# Shaping a minibinder against ParE

A tyrosine projects from a short helix of ParE, a plasmid stabilization protein from Pseudomonadota, offering a ring to pack against and a hydroxyl to hydrogen-bond with. We compare variants of an 88-residue helical minibinder that sits over this residue. All structures and binding effects here are computed predictions, not measurements.

Target sequence: MPQYRISNAARADIVDILRLSQTQFGDQARQRYQALILAALQAIADTPYRIGSYERDELAPGLRSYHLIYSRQQAKQPHEAVKSPRHIVFYRVANKEVIEVVRLLHDAMDVQLHLPDD

Starting binder: ESKLNKKMSKEDYDKLVAMISKYLKKKGKNPDKYFKNVKDGKEAFDLMHAVIIKFSPGESEEVDDEDEEFLKFVSDFVKKDDKKLAAQ

The two are predicted to dock like this:
Amino acid sequence: MPQYRISNAARADIVDILRLSQTQFGDQARQRYQALILAALQAIADTPYRIGSYERDELAPGLRSYHLIYSRQQAKQPHEAVKSPRHIVFYRVANKEVIEVVRLLHDAMDVQLHLPDD
Amino acid sequence: ESKLNKKMSKEDYDKLVAMISKYLKKKGKNPDKYFKNVKDGKEAFDLMHAVIIKFSPGESEEVDDEDEEFLKFVSDFVKKDDKKLAAQ
Repeated sequence: MPQYRISNAARADIVDILRLSQTQFGDQARQRYQALILAALQAIADTPYRIGSYERDELAPGLRSYHLIYSRQQAKQPHEAVKSPRHIVFYRVANKEVIEVVRLLHDAMDVQLHLPDD
Repeated sequence: ESKLNKKMSKEDYDKLVAMISKYLKKKGKNPDKYFKNVKDGKEAFDLMHAVIIKFSPGESEEVDDEDEEFLKFVSDFVKKDDKKLAAQ
């Protein structure tokens, strides 16, 4: 089975995201966001060059990004999906069977430079 | 990288453009300005990606029915194309 390995930096990112989610929105919200993250990590491990994944060589050689929004409907919860996910997974393909998760960052930090203004 | 562009059907392209346009109008924006430089499925998808980041609600914001429709469409659209890609 395709696998993912989480770097120390990405692990810290995930812990911080989940702690903030629990503090601001409660334990059910944290559980939904955790399920979303896990679904996204498995999705990129299964299909590392999937639709929704972007090549990010401009940031670092071999880096790819995948927005959590693209796994929103795949992450089932007893109550509801994560309403509006705002984080991006940054990763590299280590080999055909393993991806390395490098960071999870808020999308406001990355991608808003290229949209036309009104 | 451009596998999305090579595999997007005209039907899927038209659905994507219509949904992006509907969402932009709901946010009070003129879609024609946003599509000016969109020539193929990859560029339409890239626009969708940027629109999500710019205009979808923040994590503490209320998600109304129109936001939900758009965000659900986005996730379902990617899931559908992912199955096609995996089947090859």

That tyrosine, target Tyr70, lies against Phe45, Met48 and His49 of the binder's helix 4 and Val74 and Val78 of its helix 5. Around it, the binder reaches the target loops that carry Ile51 and Tyr54, Arg86, and Leu115. Each round is compared with the parent, the best design so far.

## The rim and the face of helix 4

Round 1 makes Y34H+K79E, and the predicted effect is positive. In helix 3, binder Tyr34 packs against target Leu115 and Pro116 and hydrogen-bonds to Asp118, whereas histidine finds no lasting partner. In helix 5, Glu79 rests on target Gln74 just as the lysine does. Elsewhere, binder Asp82 gains a hydrogen bond to target Thr47, and binder Ile53 leaves target His67.

These contacts do not clearly explain the gain, although an acid may suit this arginine-rich surface better than a lysine. Both edits enter the parent.

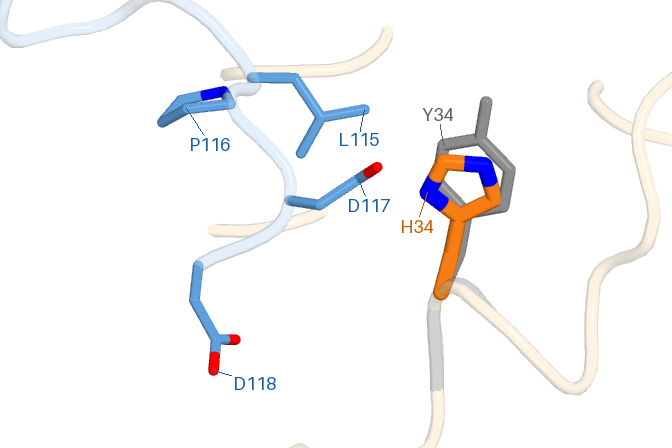
Y34H, with the old side chain in gray, the new one in orange, and target Leu115, Pro116 and Asp118 in blue. Only one of the repeated predictions is pictured each time, with dashes for its possible hydrogen bonds; the discussion ignores those that don't recur across predictions.

Round 2, D46M+I52L+D82T, is strongly disfavored by the calculation. The variant cannot be placed reliably, so we can only examine the parent. In helix 4, Asp46 hydrogen-bonds to target Tyr54, while Ile52 meets target Ile69 and Tyr70 and bonds to Arg86 through its backbone. In helix 5, Asp82 forms a salt bridge with target Arg50. Removing both carboxylates may be costly, but the effects cannot be separated. The parent stays.

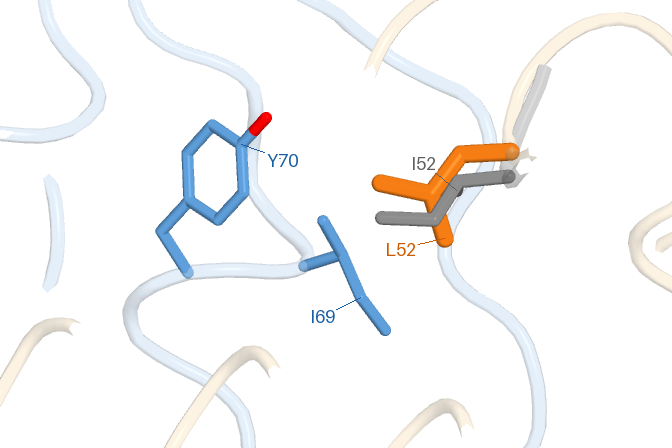
I52L beside target Ile69 and Tyr70.

With K3E+I53F+E59K in round 3, the modelled interface deteriorates. Position 3, in helix 1, has no steady contact either way. Phe53 reaches target His67 and Ile88 and keeps Asp107, but gives up the isoleucine's contact with Leu113 and its backbone hydrogen bond to Arg86. In the following binder loop, Glu59 lies against target Arg86 and hydrogen-bonds to His106, whereas lysine only grazes Ser84 and Arg86. Charge repulsion or the bulkier ring could be responsible, and none of the edits is kept.

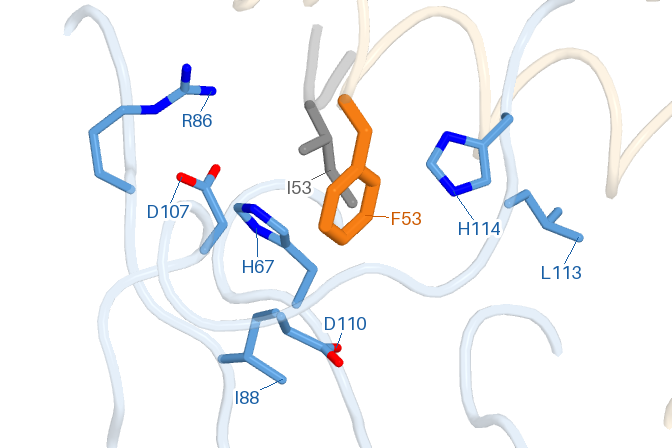
I53F among target His67, Arg86, Ile88, Asp107 and Leu113.

Round 4 tests D46L alone, and it is predicted to be damaging. Leucine still touches target Tyr54 but cannot replace the aspartate's side-chain hydrogen bond. New contacts elsewhere, including a backbone bond from binder Phe45 to Tyr54, do not compensate, and binder Ile53 loses target Leu113. We infer that this tyrosine prefers a polar partner at position 46, where the aspartate remains.

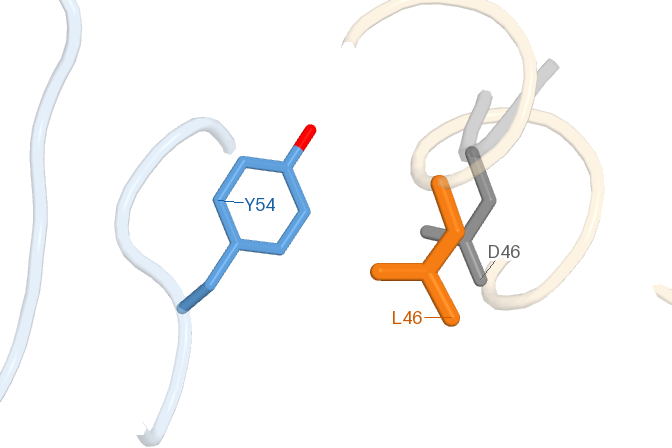
D46L next to target Tyr54.

In round 5, H49F+S56D has a large negative predicted effect and is dropped. No dependable pose emerges. The parent's His49 nestles against target Tyr54, Tyr70 and Leu113 and hydrogen-bonds to Tyr70, which a phenylalanine side chain cannot do. Binder Ser56, in the loop, holds target Arg86 through both backbone and side chain. Aspartate has a suitable charge for arginine but perhaps an unsuitable geometry, so either edit could be at fault.

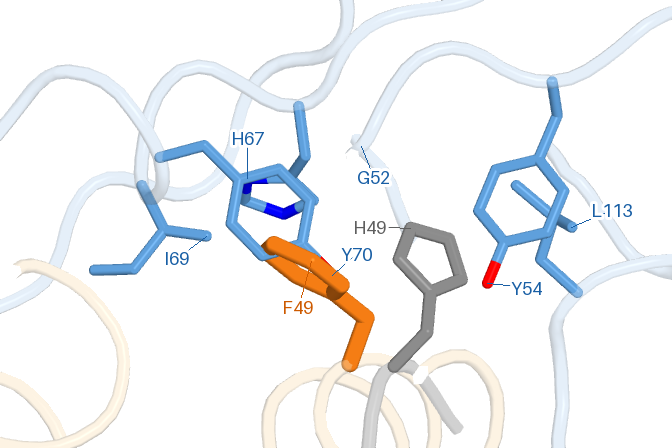
H49F laid onto the parent's pose, with target Tyr54, His67, Tyr70 and Leu113.

## The connecting loop and the flanks

Round 6 brings N37D+E68G, which is predicted to be tolerated, with no real gain. Loop position 37 stays free of the target. Glycine at 68 removes a salt bridge from helix 5 to target Arg72, while binder Ser75 picks up a hydrogen bond to that arginine. Binder Asp82 also gains one to target Gln74, and the binder loop loses bonds to Arg86 and His106. These shifts may cancel, and the salt bridge appears dispensable. The parent is unchanged.

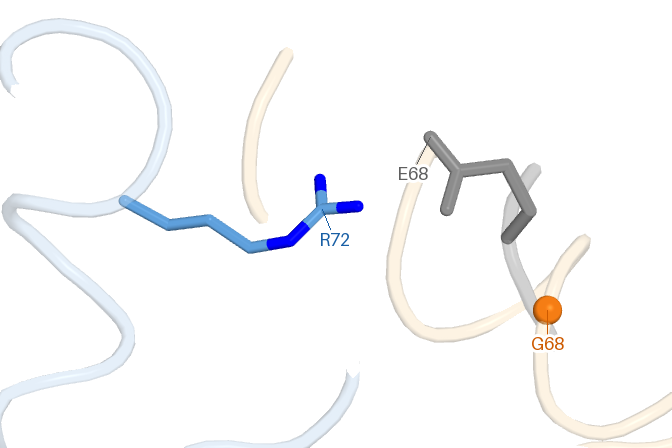
E68G opposite target Arg72.

The calculation heavily disfavors round 7, E59I+F77E, and gives no trustworthy placement. Isoleucine cannot reproduce the hydrogen bond from Glu59 to target His106 or complement the charge of Arg86. Binder Phe77, in helix 5, only brushes target Ile51, so a charge there might instead disturb the binder's own packing. Both explanations are inferences, and both edits are discarded.

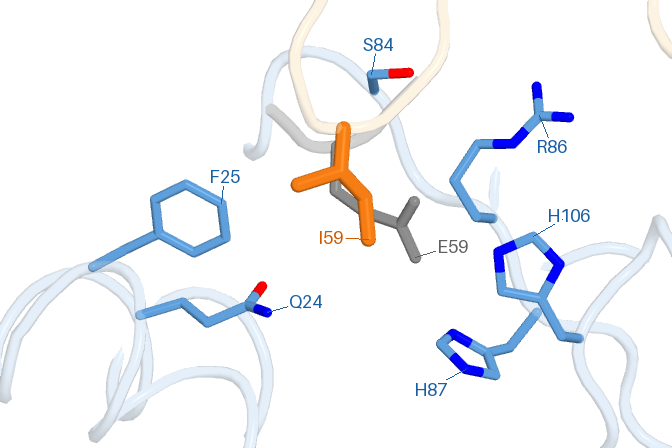
E59I near target Phe25, Arg86 and His106.

K54W, in round 8, leaves the prediction about level. Lys54 of helix 4 has no stable contact in this parent, while tryptophan lies against target His114 and Leu115 and hydrogen-bonds to the backbone of Leu113. Added contacts need not improve predicted binding, and these do not reveal why the benefit is missing. Lysine stays.

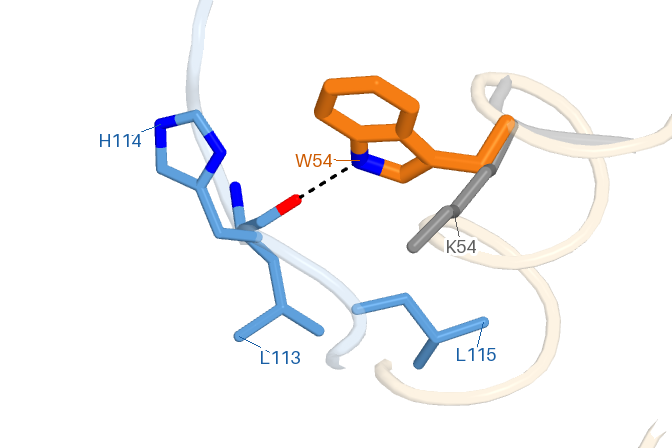
K54W alongside target Leu113, His114 and Leu115.

Round 9 combines K33F+H34L+I52L, and the predicted effect is neutral. Neither helix 3 position engages the target steadily, before or after. Leu52 preserves the packing against target Ile69 and Tyr70, though the backbone bond to Arg86 disappears, and binder Ile53 regains target His67. A similar aliphatic side chain seems acceptable at 52, which points suspicion in round 2 toward the aspartate replacements. Nothing is carried forward.

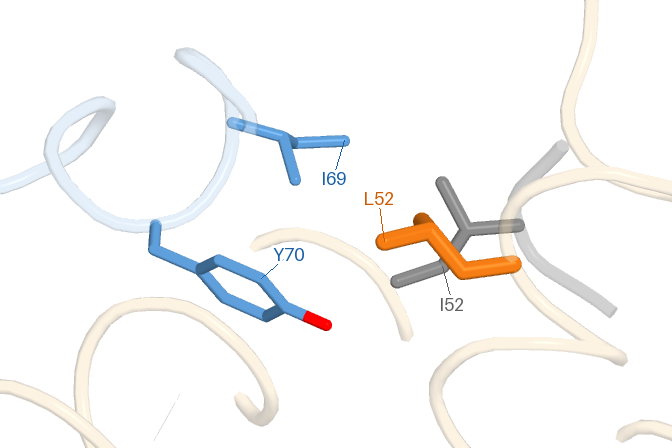
I52L with target Ile69 and Tyr70.

## Helix 5 and the Ile51 and Leu115 patches

Round 10 makes D82N, and the modelled interface improves greatly. Aspartate pairs with target Arg50 and hydrogen-bonds to Thr47. Asparagine gives up the salt bridge and that bond, but packs against both Arg50 and Ile51 and hydrogen-bonds to the Ile51 backbone. Farther away, binder Ala50, Phe55 and Pro57 settle against target Leu113, Leu115 and Ser84, respectively, while binder Asp46 loses its packing against Tyr54.

An amide can donate a hydrogen bond as well as accept one, which may let helix 5 sit more snugly on this loop. Because the edit stands alone, it earns the credit, and Asn82 joins the parent.

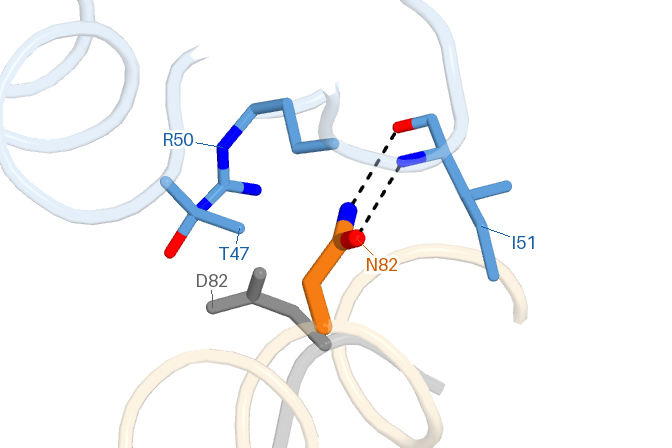
D82N beside target Thr47, Arg50 and Ile51.

In round 11, K7I+H34Y+S75A is predicted to be advantageous. In helix 1, Ile7 reaches target Ile51, where lysine makes no steady contact. His34 touches target Leu115 in this parent, and the returning tyrosine covers Pro116 too. Ala75 trades the serine's hydrogen bonds to the backbone of target Tyr70, Arg72 and Gln73 for simple packing against Arg72.

Added nonpolar contact plausibly outweighs those bonds, but no single edit can claim the gain. The return of Tyr34 also cautions against crediting histidine for round 1. All three edits are kept.

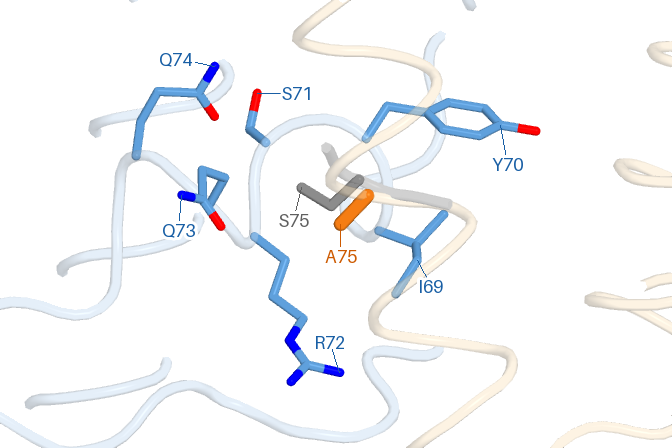
S75A against the target stretch from Ile69 to Gln74.

Round 12, F55Y, makes little difference to the calculation. At the end of helix 4, Phe55 now has no persistent contact, and tyrosine merely skims target Leu115 and Asp117. The added hydroxyl probably remains mostly in water. The parent keeps phenylalanine.

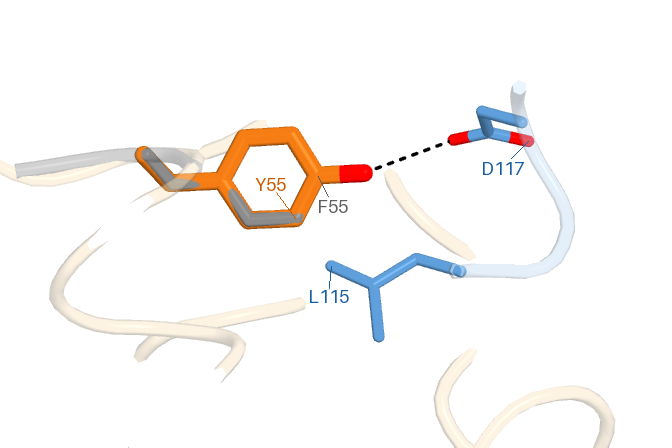
F55Y near target Leu115 and Asp117.

## Where helices 4 and 5 meet the target

The predicted effect of F45I+V63W+E79Q, round 13, is sharply negative, and the variant has no credible pose. The parent's Phe45 spans target Ile51, Gly52, Tyr54 and Tyr70, a surface that the smaller, branched isoleucine is unlikely to cover. Tryptophan might also crowd the spot where loop residue Val63 meets target Lys83. Glutamine could in principle preserve the hydrogen bond from Glu79 to target Gln74. Loss of the ring is a reasonable but unproven explanation, and the parent stands.

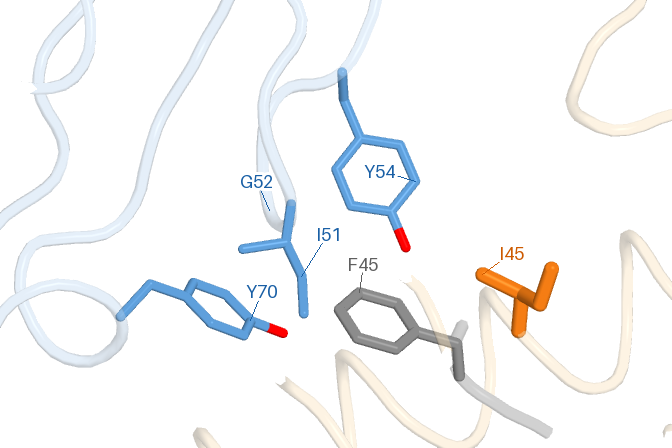
F45I among target Ile51, Gly52, Tyr54 and Tyr70.

Round 14 introduces L4F+K29H+L71I, which the calculation disfavors. In helix 1, Phe4 touches target Ile51 as leucine does. Loop residue His29 hydrogen-bonds to target Asp118, which lysine hardly reaches. In helix 5, Ile71 keeps target Ile69 and Ser84 and adds Arg72 and Lys83, although binder Pro57 loses its packing against Ser84. The contacts, mostly gains, do not explain the result. The edits are set aside.

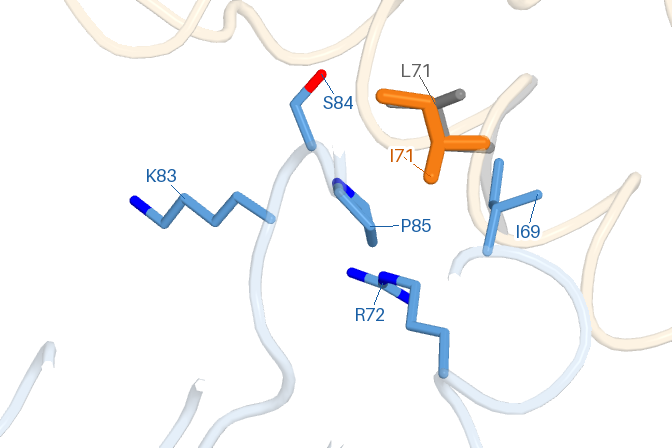
L71I with target Ile69, Arg72, Lys83 and Ser84.

With M48V+H49L in round 15, the modelled interface deteriorates severely. The short Val48 no longer reaches target Tyr70. Leu49 touches target Tyr54 and His67 but loses the histidine's packing and hydrogen bond with Tyr70, and binder Phe45 slips off Tyr54. Both edits withdraw from the central tyrosine, which likely accounts for the loss, although their shares are unknown. Met48 and His49 remain.

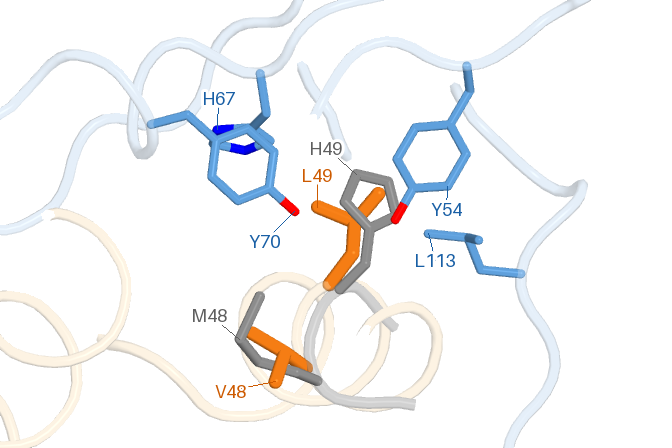
M48V+H49L facing target Tyr54, His67, Tyr70 and Leu113.

Round 16, E68P+N82H, is predicted to be very damaging, and no reliable complex results. Proline removes the salt bridge to target Arg72, but so does the tolerated glycine of round 6, so any harm at 68 more likely comes from constraining the backbone of helix 5. Histidine may be too bulky to reproduce the fit of Asn82 against target Arg50 and the Ile51 backbone. Neither edit is adopted.

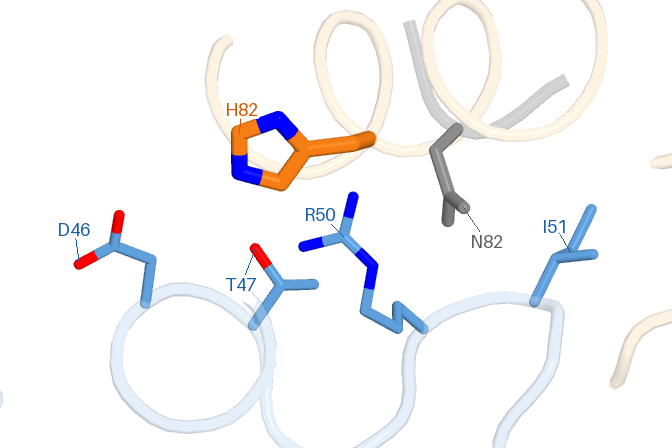
N82H beside target Thr47, Arg50 and Ile51.

## The interface as a whole

The best design is the parent from round 11. It differs from the start by K7I+S75A+K79E+D82N, with position 34 back at tyrosine. Its predicted binding is far better than the start's, and its interface is modelled with confidence.

Final binder: ESKLNKIMSKEDYDKLVAMISKYLKKKGKNPDKYFKNVKDGKEAFDLMHAVIIKFSPGESEEVDDEDEEFLKFVADFVEKDNKKLAAQ

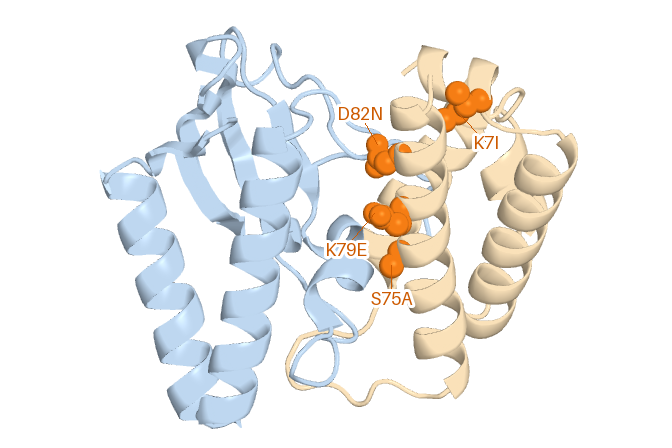
The final complex, with the target in pale blue, the binder in pale orange, and side chains that differ from the start as orange spheres.

The predictions favor a binder that encloses target Tyr70 and engages Tyr54, using an aromatic ring at 45, a long nonpolar side chain at 48 and a hydrogen-bonding histidine at 49, though the evidence for these comes from combined edits. Single edits give firmer support to aspartate over leucine at 46 and asparagine over aspartate at 82.

Around target Ile51, the favored design gathers nonpolar binder residues at 4, 7, 78 and 85. At target Arg86 it presents backbone groups from 52 and 53, along with Ser56 and Glu59. The salt bridge from position 68 and the serine's hydrogen bonds at 75 appear optional, and larger side chains at 54 or 55 bring no computed benefit.

The calculations argue against retreating from Tyr70 or making position 46 nonpolar. With less certainty about the individual edits, they also warn against nonpolar replacements at 49, loss of the acid at 59, a bulky ring at 53, a charge at 77 and a proline at 68.